The target is a type II toxin-antitoxin system RelE/ParE family toxin from Alphaproteobacteria.

Target sequence: MRLRYRAQALADIDAIQQYLDERSPSGAHSVVRAIYASIQLIAEHPLSYQRTDDPEIRVHAVRRYRYRIFYSVTGDTVEIVHVRHTARRPWAGEQTGGGTA

Starting binder sequence: GITFAELLARIPSKSARKGLRILRVALNIVEQFKDLPEPMPVTFELPDPMNSGDYEEVEIEIPGSKAPAEKLIEAFEERHGIELSEEEIEALQ

Structure prediction before any mutation:
Amino acid sequence: MRLRYRAQALADIDAIQQYLDERSPSGAHSVVRAIYASIQLIAEHPLSYQRTDDPEIRVHAVRRYRYRIFYSVTGDTVEIVHVRHTARRPWAGEQTGGGTA
Amino acid sequence: GITFAELLARIPSKSARKGLRILRVALNIVEQFKDLPEPMPVTFELPDPMNSGDYEEVEIEIPGSKAPAEKLIEAFEERHGIELSEEEIEALQ
């Protein structure tokens, strides 16, 4: 099994780290570690995670954090394509844009 | 030692600062996977300061001794015409 990091995936990880460092340096470290742990799982189980609408691209959701890792598998190579923040979810319970209005 | 932010402040070139950011990401990957039971080839598409939008592929094996990290640092130094001190290298962790 071989890993390949596309330039955009490296840039994505850097941007995530910079964004989080400005807000919570210790939190940034934890998130980045979780991303790398997820990539290790992908390398160990490359065919275990769901395909996207692009049949060549699979997606793995990072545990505890709202990030997804997009990757492809070609032969013995796993290519990390993107790391993206998932859109912020509404609060659990009720979805309101102003409630009664 | 110095922080990564202090290291970046010493580097006037925007392309070299981008290269340092990506180098830090790659070095963190090497460290994260240092305990794999078997060596695995890893390829990084690293920024090319000579051609904006292009990249250079660097392949290393993880885990390894310090050789994988040294290979990534030397590739950065050659591409950007920069020599990093030990203190500066420590700031990349």
């Amino acid at each position: 099994m071989r890993l390949r990091y596309r330039a955009q995936a490296l840039a994505d990880i850097d941007a995530i780290q910079q964004y989080l460092d400005e807000r919570s340096p210790s939190g940034a470290h934890s998130v980045v570690r979780a991303i790398y742990a997820s990539i290790q799982l992908i390398a160990e189980h490359p065919l275990s995670y769901q395909r996207t609408d692009d049949p060549e691209i699979r997606v793995h959701a990072v545990r505890r954090y709202r990030y997804r890792i997009f990757y492809s598998v070609t032969g013995d190579t796993v290519e990390i394509v993107h790391v993206r923040h998932t859109a912020r979810r509404p609060w659990a319970g009720e979805q309101t844009g102003g409630g009664t209005a | 030692g110095i922080t990564f932010a202090e290291l970046l402040a010493r580097i006037p070139s925007k392309s070299a600062r981008k290269g340092l950011r990506i180098l830090r990401v790659a070095l963190n990957i090497v460290e994260q996977f240092k305990d794999l039971p078997e060596p695995m080839p890893v390829t990084f598409e690293l920024p090319d300061p000579m051609n904006s939008g292009d990249y250079e592929e660097v392949e290393i094996e993880i885990p390894g001794s310090k050789a994988p990290a040294e290979k990534l640092i030397e590739a950065f130094e050659e591409r950007h015409g920069i020599e990093l001190s030990e203190e500066e290298i420590e700031a990349l962790q």

All structures here are generated by a model, and all effects on binding are predicted from them, not measured.

## Design 1

The binder changes V to I at position 25 and Q to H at 32 in its second helix, and F to V at 44 in its first strand. The design ranks lower than the start. Binder I25 adds contact with target L10 and H32 stays against target Y36, but V44 no longer reaches L10. Losing the large ring may be the cost.

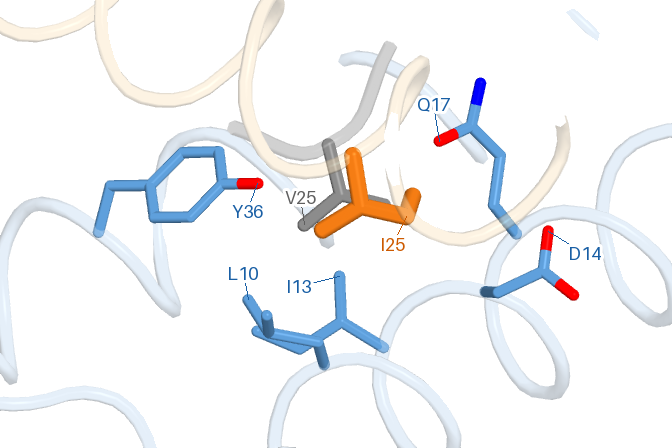
V to I at position 25 near target L10, I13 and D14, with the old side chain gray, the new one orange and target residues blue. Throughout, dashed lines are the polar contacts of just the one model drawn; the description keeps to bonds found in a majority of the models.

## Design 2

Changing I to V at position 22 in the second helix and E to A at 59 in the second strand is predicted to be harmless. The shorter V22 still meets target L10. Binder A59 gives up a salt bridge to target R2, which therefore seems dispensable. The start remains the running best.

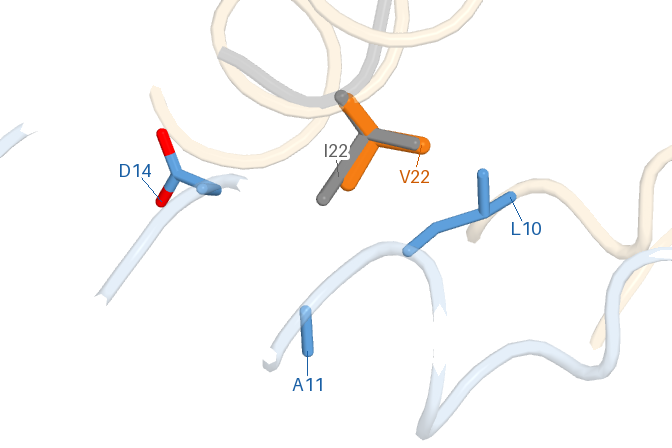
I to V at position 22, near target L10, A11 and D14.

## Design 3

Two helix changes, R to K at position 21 and N to K at 28, join E to L at 45 in the first strand. The predicted loss is large. Binder K28 keeps contact with target Y36, but K21 loses the hydrogen bond to target Q18. Nonpolar L45 can neither form the salt bridge to target R4 nor accept a hydrogen bond from the backbone of target A7. Any of these losses could contribute.

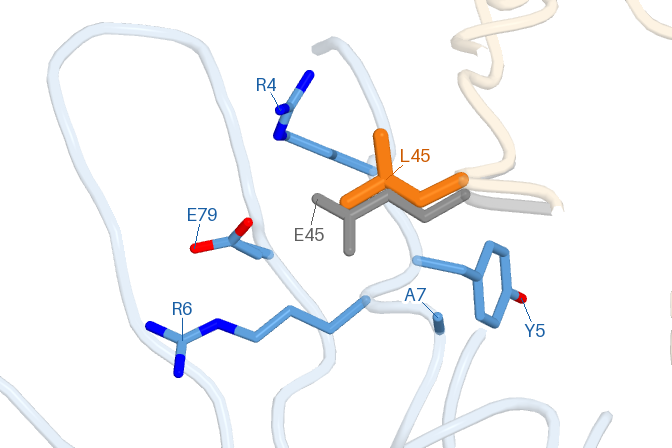
E to L at position 45, near target R4, A7 and E79.

## Design 4

With Q to D at position 32 in the helix and P to K at 37 in the following loop, the design ranks higher. Binder D32 still rests on target Y36 and adds hydrogen bonds to target Q40, while position 37 has no lasting contact before or after. Binder R21 also gains a salt bridge to target D14, and F33 reaches target L3. These additions may explain the gain, though neither change is tested alone. Both carry forward in the running best.

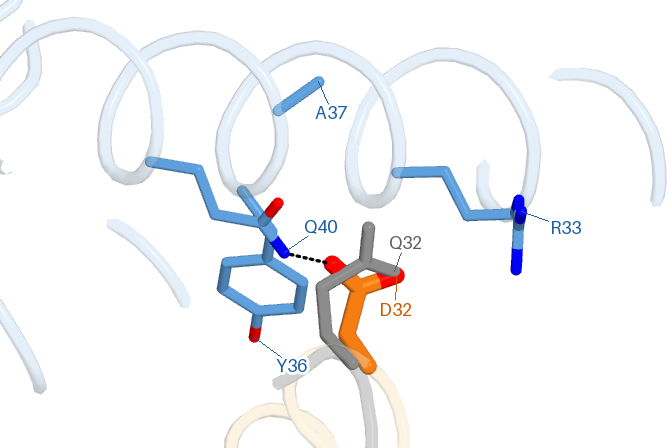
Q to D at position 32, near target R33, Y36 and Q40.

## Design 5

Next come F to M at position 33 in the helix, and F to R at 44 and E to D at 57 in the strands. Together they are predicted to be very damaging. The model cannot place this binder reliably, so its contacts are unknown. Both rings lay against largely nonpolar surface, and a charge probably fits poorly where F44 met target Y5 and L10.

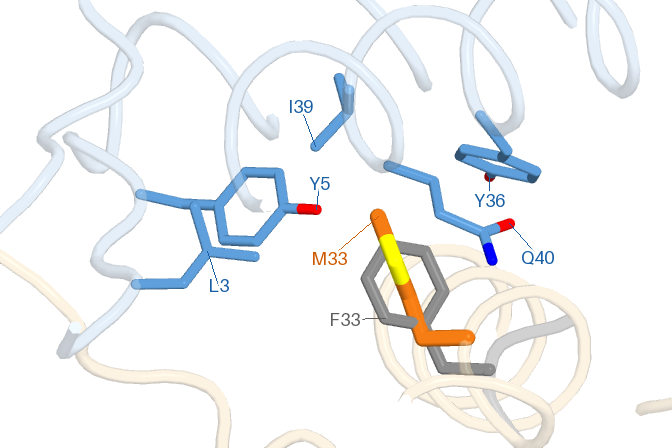
F to M at position 33, with target L3, I39 and Q40.

## Design 6

Changing I to E at position 22 and, in the first strand, M to Q at 40 brings a large predicted loss. Binder E22 only grazes target L10, where isoleucine supplied a nonpolar partner. Binder Q40 bonds to the backbone of target M1 but leaves target A43, and D32 loses its hydrogen bonds to target Q40. Making two hydrophobic positions polar plausibly weakens the packing.

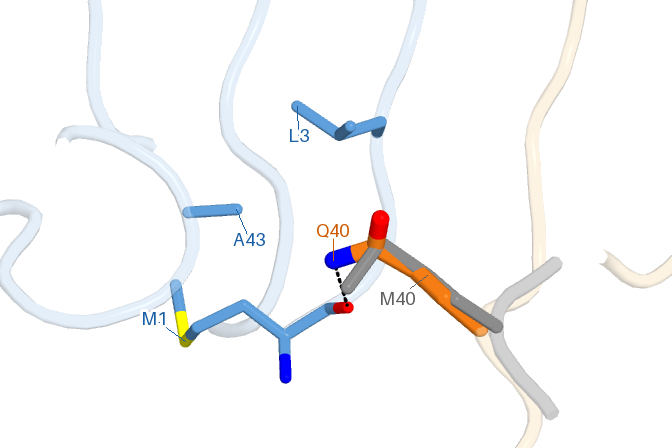
M to Q at position 40, near target M1, L3 and A43.

## Design 7

This design changes R to Y at position 24 in the helix and F to W at 44, and ranks far lower. Position 24 only brushes the target either way, and W44 meets target Y5 and L10 as phenylalanine did. The contacts do not explain the drop.

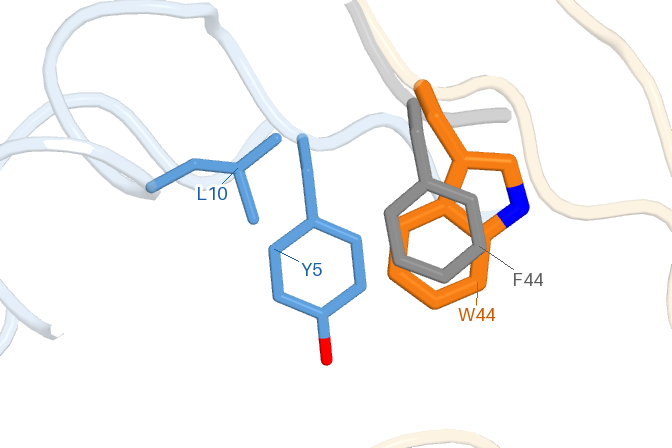
F to W at position 44, beside target Y5 and L10.

## Design 8

R to K at position 10 in the first helix accompanies E to Y at 45. By the model, the result is much less likely to bind. Binder position 10 has no stable contact in either form. Y45 makes a hydrogen bond to target R4, but lacks the salt bridge and the bond to target A7, suggesting that a neutral polar group cannot replace the carboxylate.

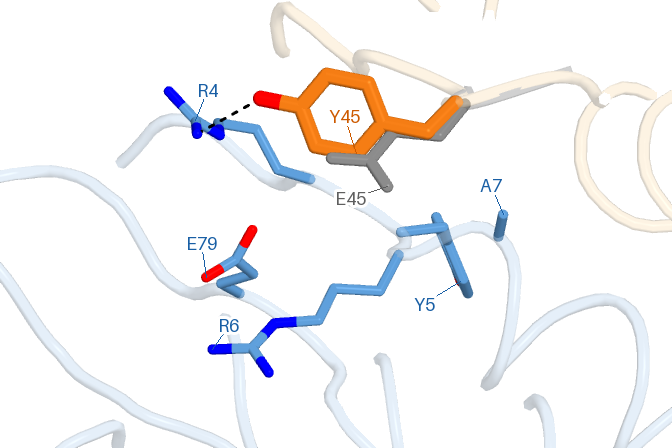
E to Y at position 45, near target R4, R6 and A7.

## Design 9

Changing E to D at position 45 and L to W at neighbouring 46 is predicted to be harmful. Binder D45 keeps the salt bridge to target R4 but, being one carbon shorter, misses the hydrogen bond to target A7. W46 loses a faint contact with target L10. Reach may matter at position 45 as well as charge.

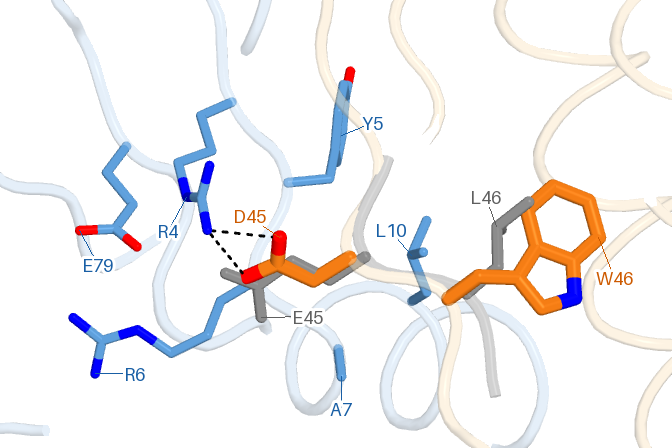
E to D at position 45 and L to W at 46, near target R4, A7 and L10.

## Design 10

M to V at position 40 and E to G at 45 give a predicted loss. Binder V40 retains target L3 but not A43, and G45 keeps only the backbone hydrogen bond to target Y5. Strand pairing persists, so the missing side-chain contacts are the likelier cause.

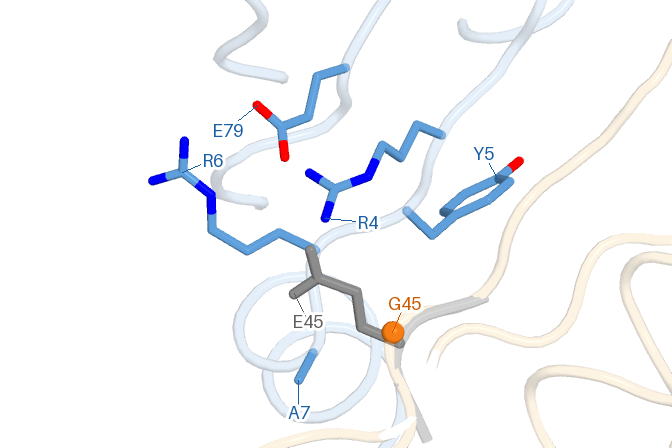
E to G at position 45, near target R4, Y5 and A7.

## Design 11

The first strand changes P to A at position 41 and E to F at 45, and the design ranks much lower. Binder A41 still pairs with the backbone of target L3 but leaves target R2. F45 lies against target R4 and R6 with none of glutamate's polar bonds, not even the backbone bond to target Y5, so this end of the strand may be loosening.

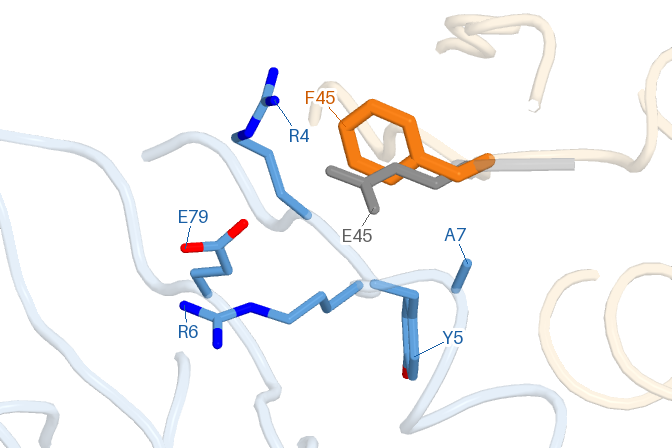
E to F at position 45, near target R4, Y5 and R6.

## Design 12

N to H at position 28 in the helix, V to T at 42 in the first strand and I to L at 62 in the second are together predicted to be advantageous. Binder H28 keeps contact with target Y36, and T42, branched like valine, keeps target L3 and Y5. Position 62 still has no lasting partner on the target. These unchanged contacts leave the gain unexplained. All three changes enter the running best.

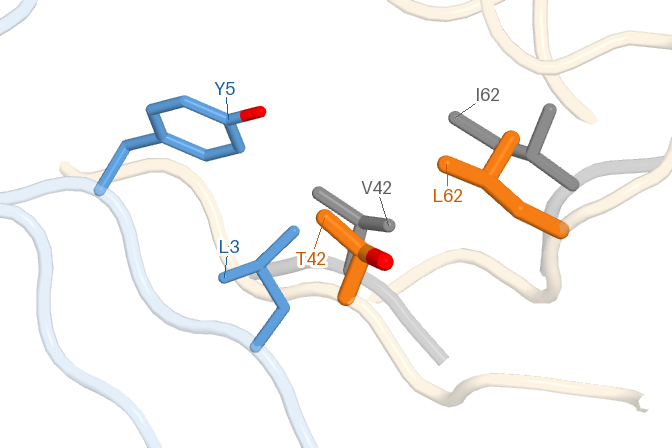
V to T at position 42 and I to L at 62, with target L3 and Y5.

## Design 13

Here the changes are F to V at position 33, L to I at 36 in the loop, and E to K at 45. They are predicted to be very harmful. Binder V33 loses the ring's contacts with target L3, I39 and Q40, and I36 only skims Q40. K45 forms a salt bridge with target E79 but puts a positive charge beside target R4, probably a poor exchange.

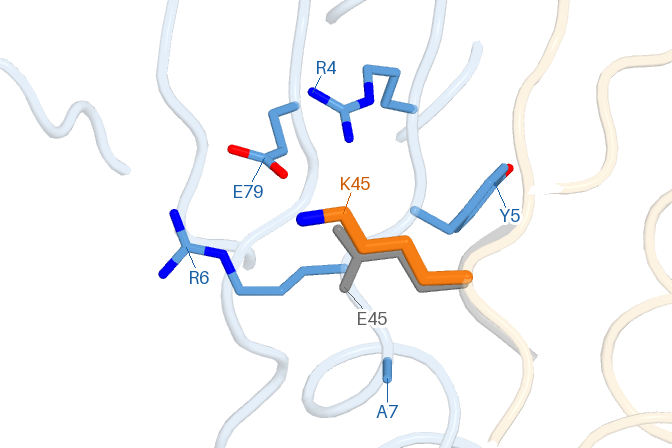
E to K at position 45, near target R4 and E79.

## Design 14

With R to K at position 21 and T to D at 42, the model finds binding far less likely. No dependable structure of the complex emerges. Binder T42 sat against target L3 and Y5, where burying a charge would be costly, and R21's hydrogen bond to target Q18 may also be lost.

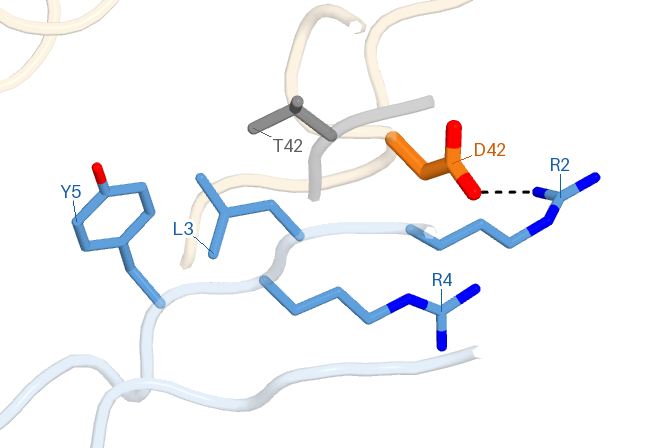
T to D at position 42, with target L3 and Y5.

## Design 15

The helix changes V to A at position 25 and F to M at 33, for a predicted loss. Binder A25 touches target L10 instead of I13 and D14, while flexible M33 holds none of the ring's contacts. H28 also leaves target Y36. Gains elsewhere, including a salt bridge from binder R24 to target D14, apparently do not compensate.

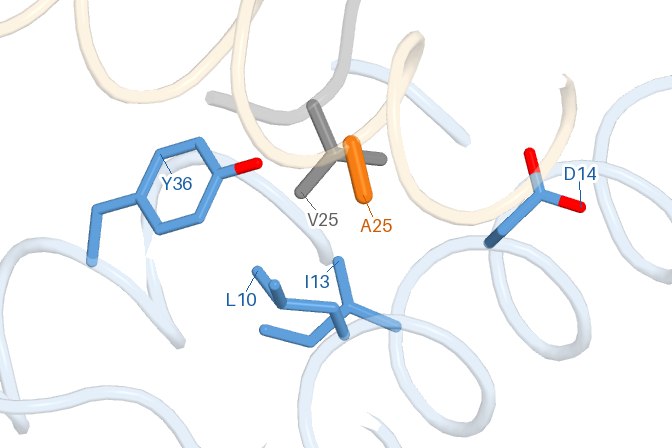
V to A at position 25, near target L10, I13 and D14.

## Design 16

Changing P to E at position 41 and T to K at 43 in the first strand is predicted to be damaging. The backbone pairing survives, and binder E41 gains a salt bridge to target R2. However, K43 sits close to target R4, and their repulsion may outweigh that attraction.

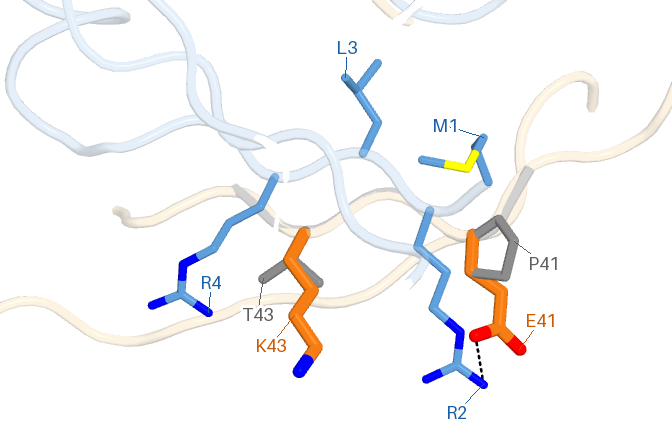
P to E at position 41 and T to K at 43, near target R2, L3 and R4.

## Design 17

The helix takes R to M at position 21, V to L at 25 and D to E at 32. This design ranks far lower than the running best. Binder L25 adds target L10, but M21 loses the hydrogen bond to target Q18 and scarcely reaches target D14. E32 lacks the salt bridge that D32 makes to target R33 in the running best. The lost polar contacts are a plausible cause.

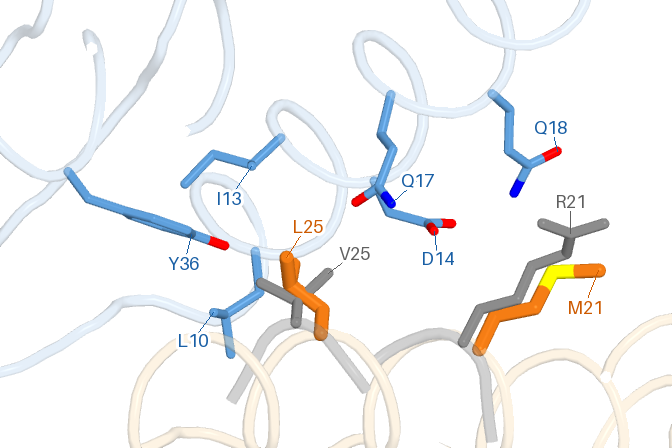
R to M at position 21 and V to L at 25, near target L10, D14 and Q18.

## What the target wants

The overall best is design 12, which also carries the changes from design 4: GITFAELLARIPSKSARKGLRILRVALHIVEDFKDLKEPMPTTFELPDPMNSGDYEEVEIELPGSKAPAEKLIEAFEERHGIELSEEEIEALQ

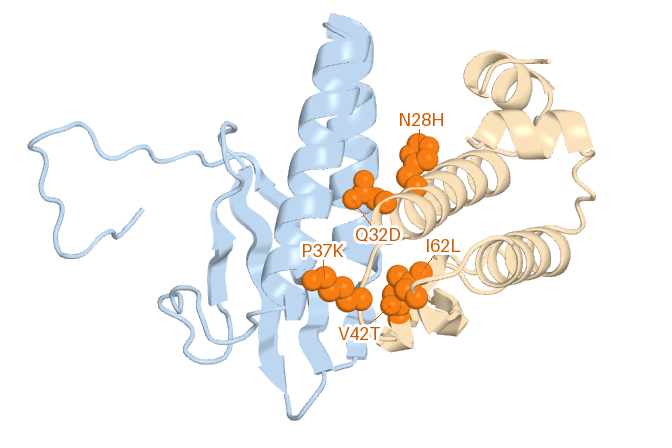
The final complex, with the target pale blue, the binder pale orange and side chains that differ from the start as orange spheres.

The predictions favor a binder strand whose positions 41, 43 and 45 pair with the backbone of target L3 and Y5. Glutamate suits position 45, reaching both target R4 and the backbone of A7. Every design that replaces it ranks lower, although each has other changes too.

Around this strand, they favor phenylalanine at binder positions 33 and 44, methionine at 40, and compact branched side chains at 22, 25 and 42, covering target L3, Y5, L10, I13, I39 and A43. On the helix, they favor R21 beside target D14 and Q18, and D32 near target R33, Y36 and Q40.

The modelled losses argue against charges at binder positions 22, 42 and 44, lysine beside target R4, and resizing either phenylalanine. The salt bridge to target R2 appears optional.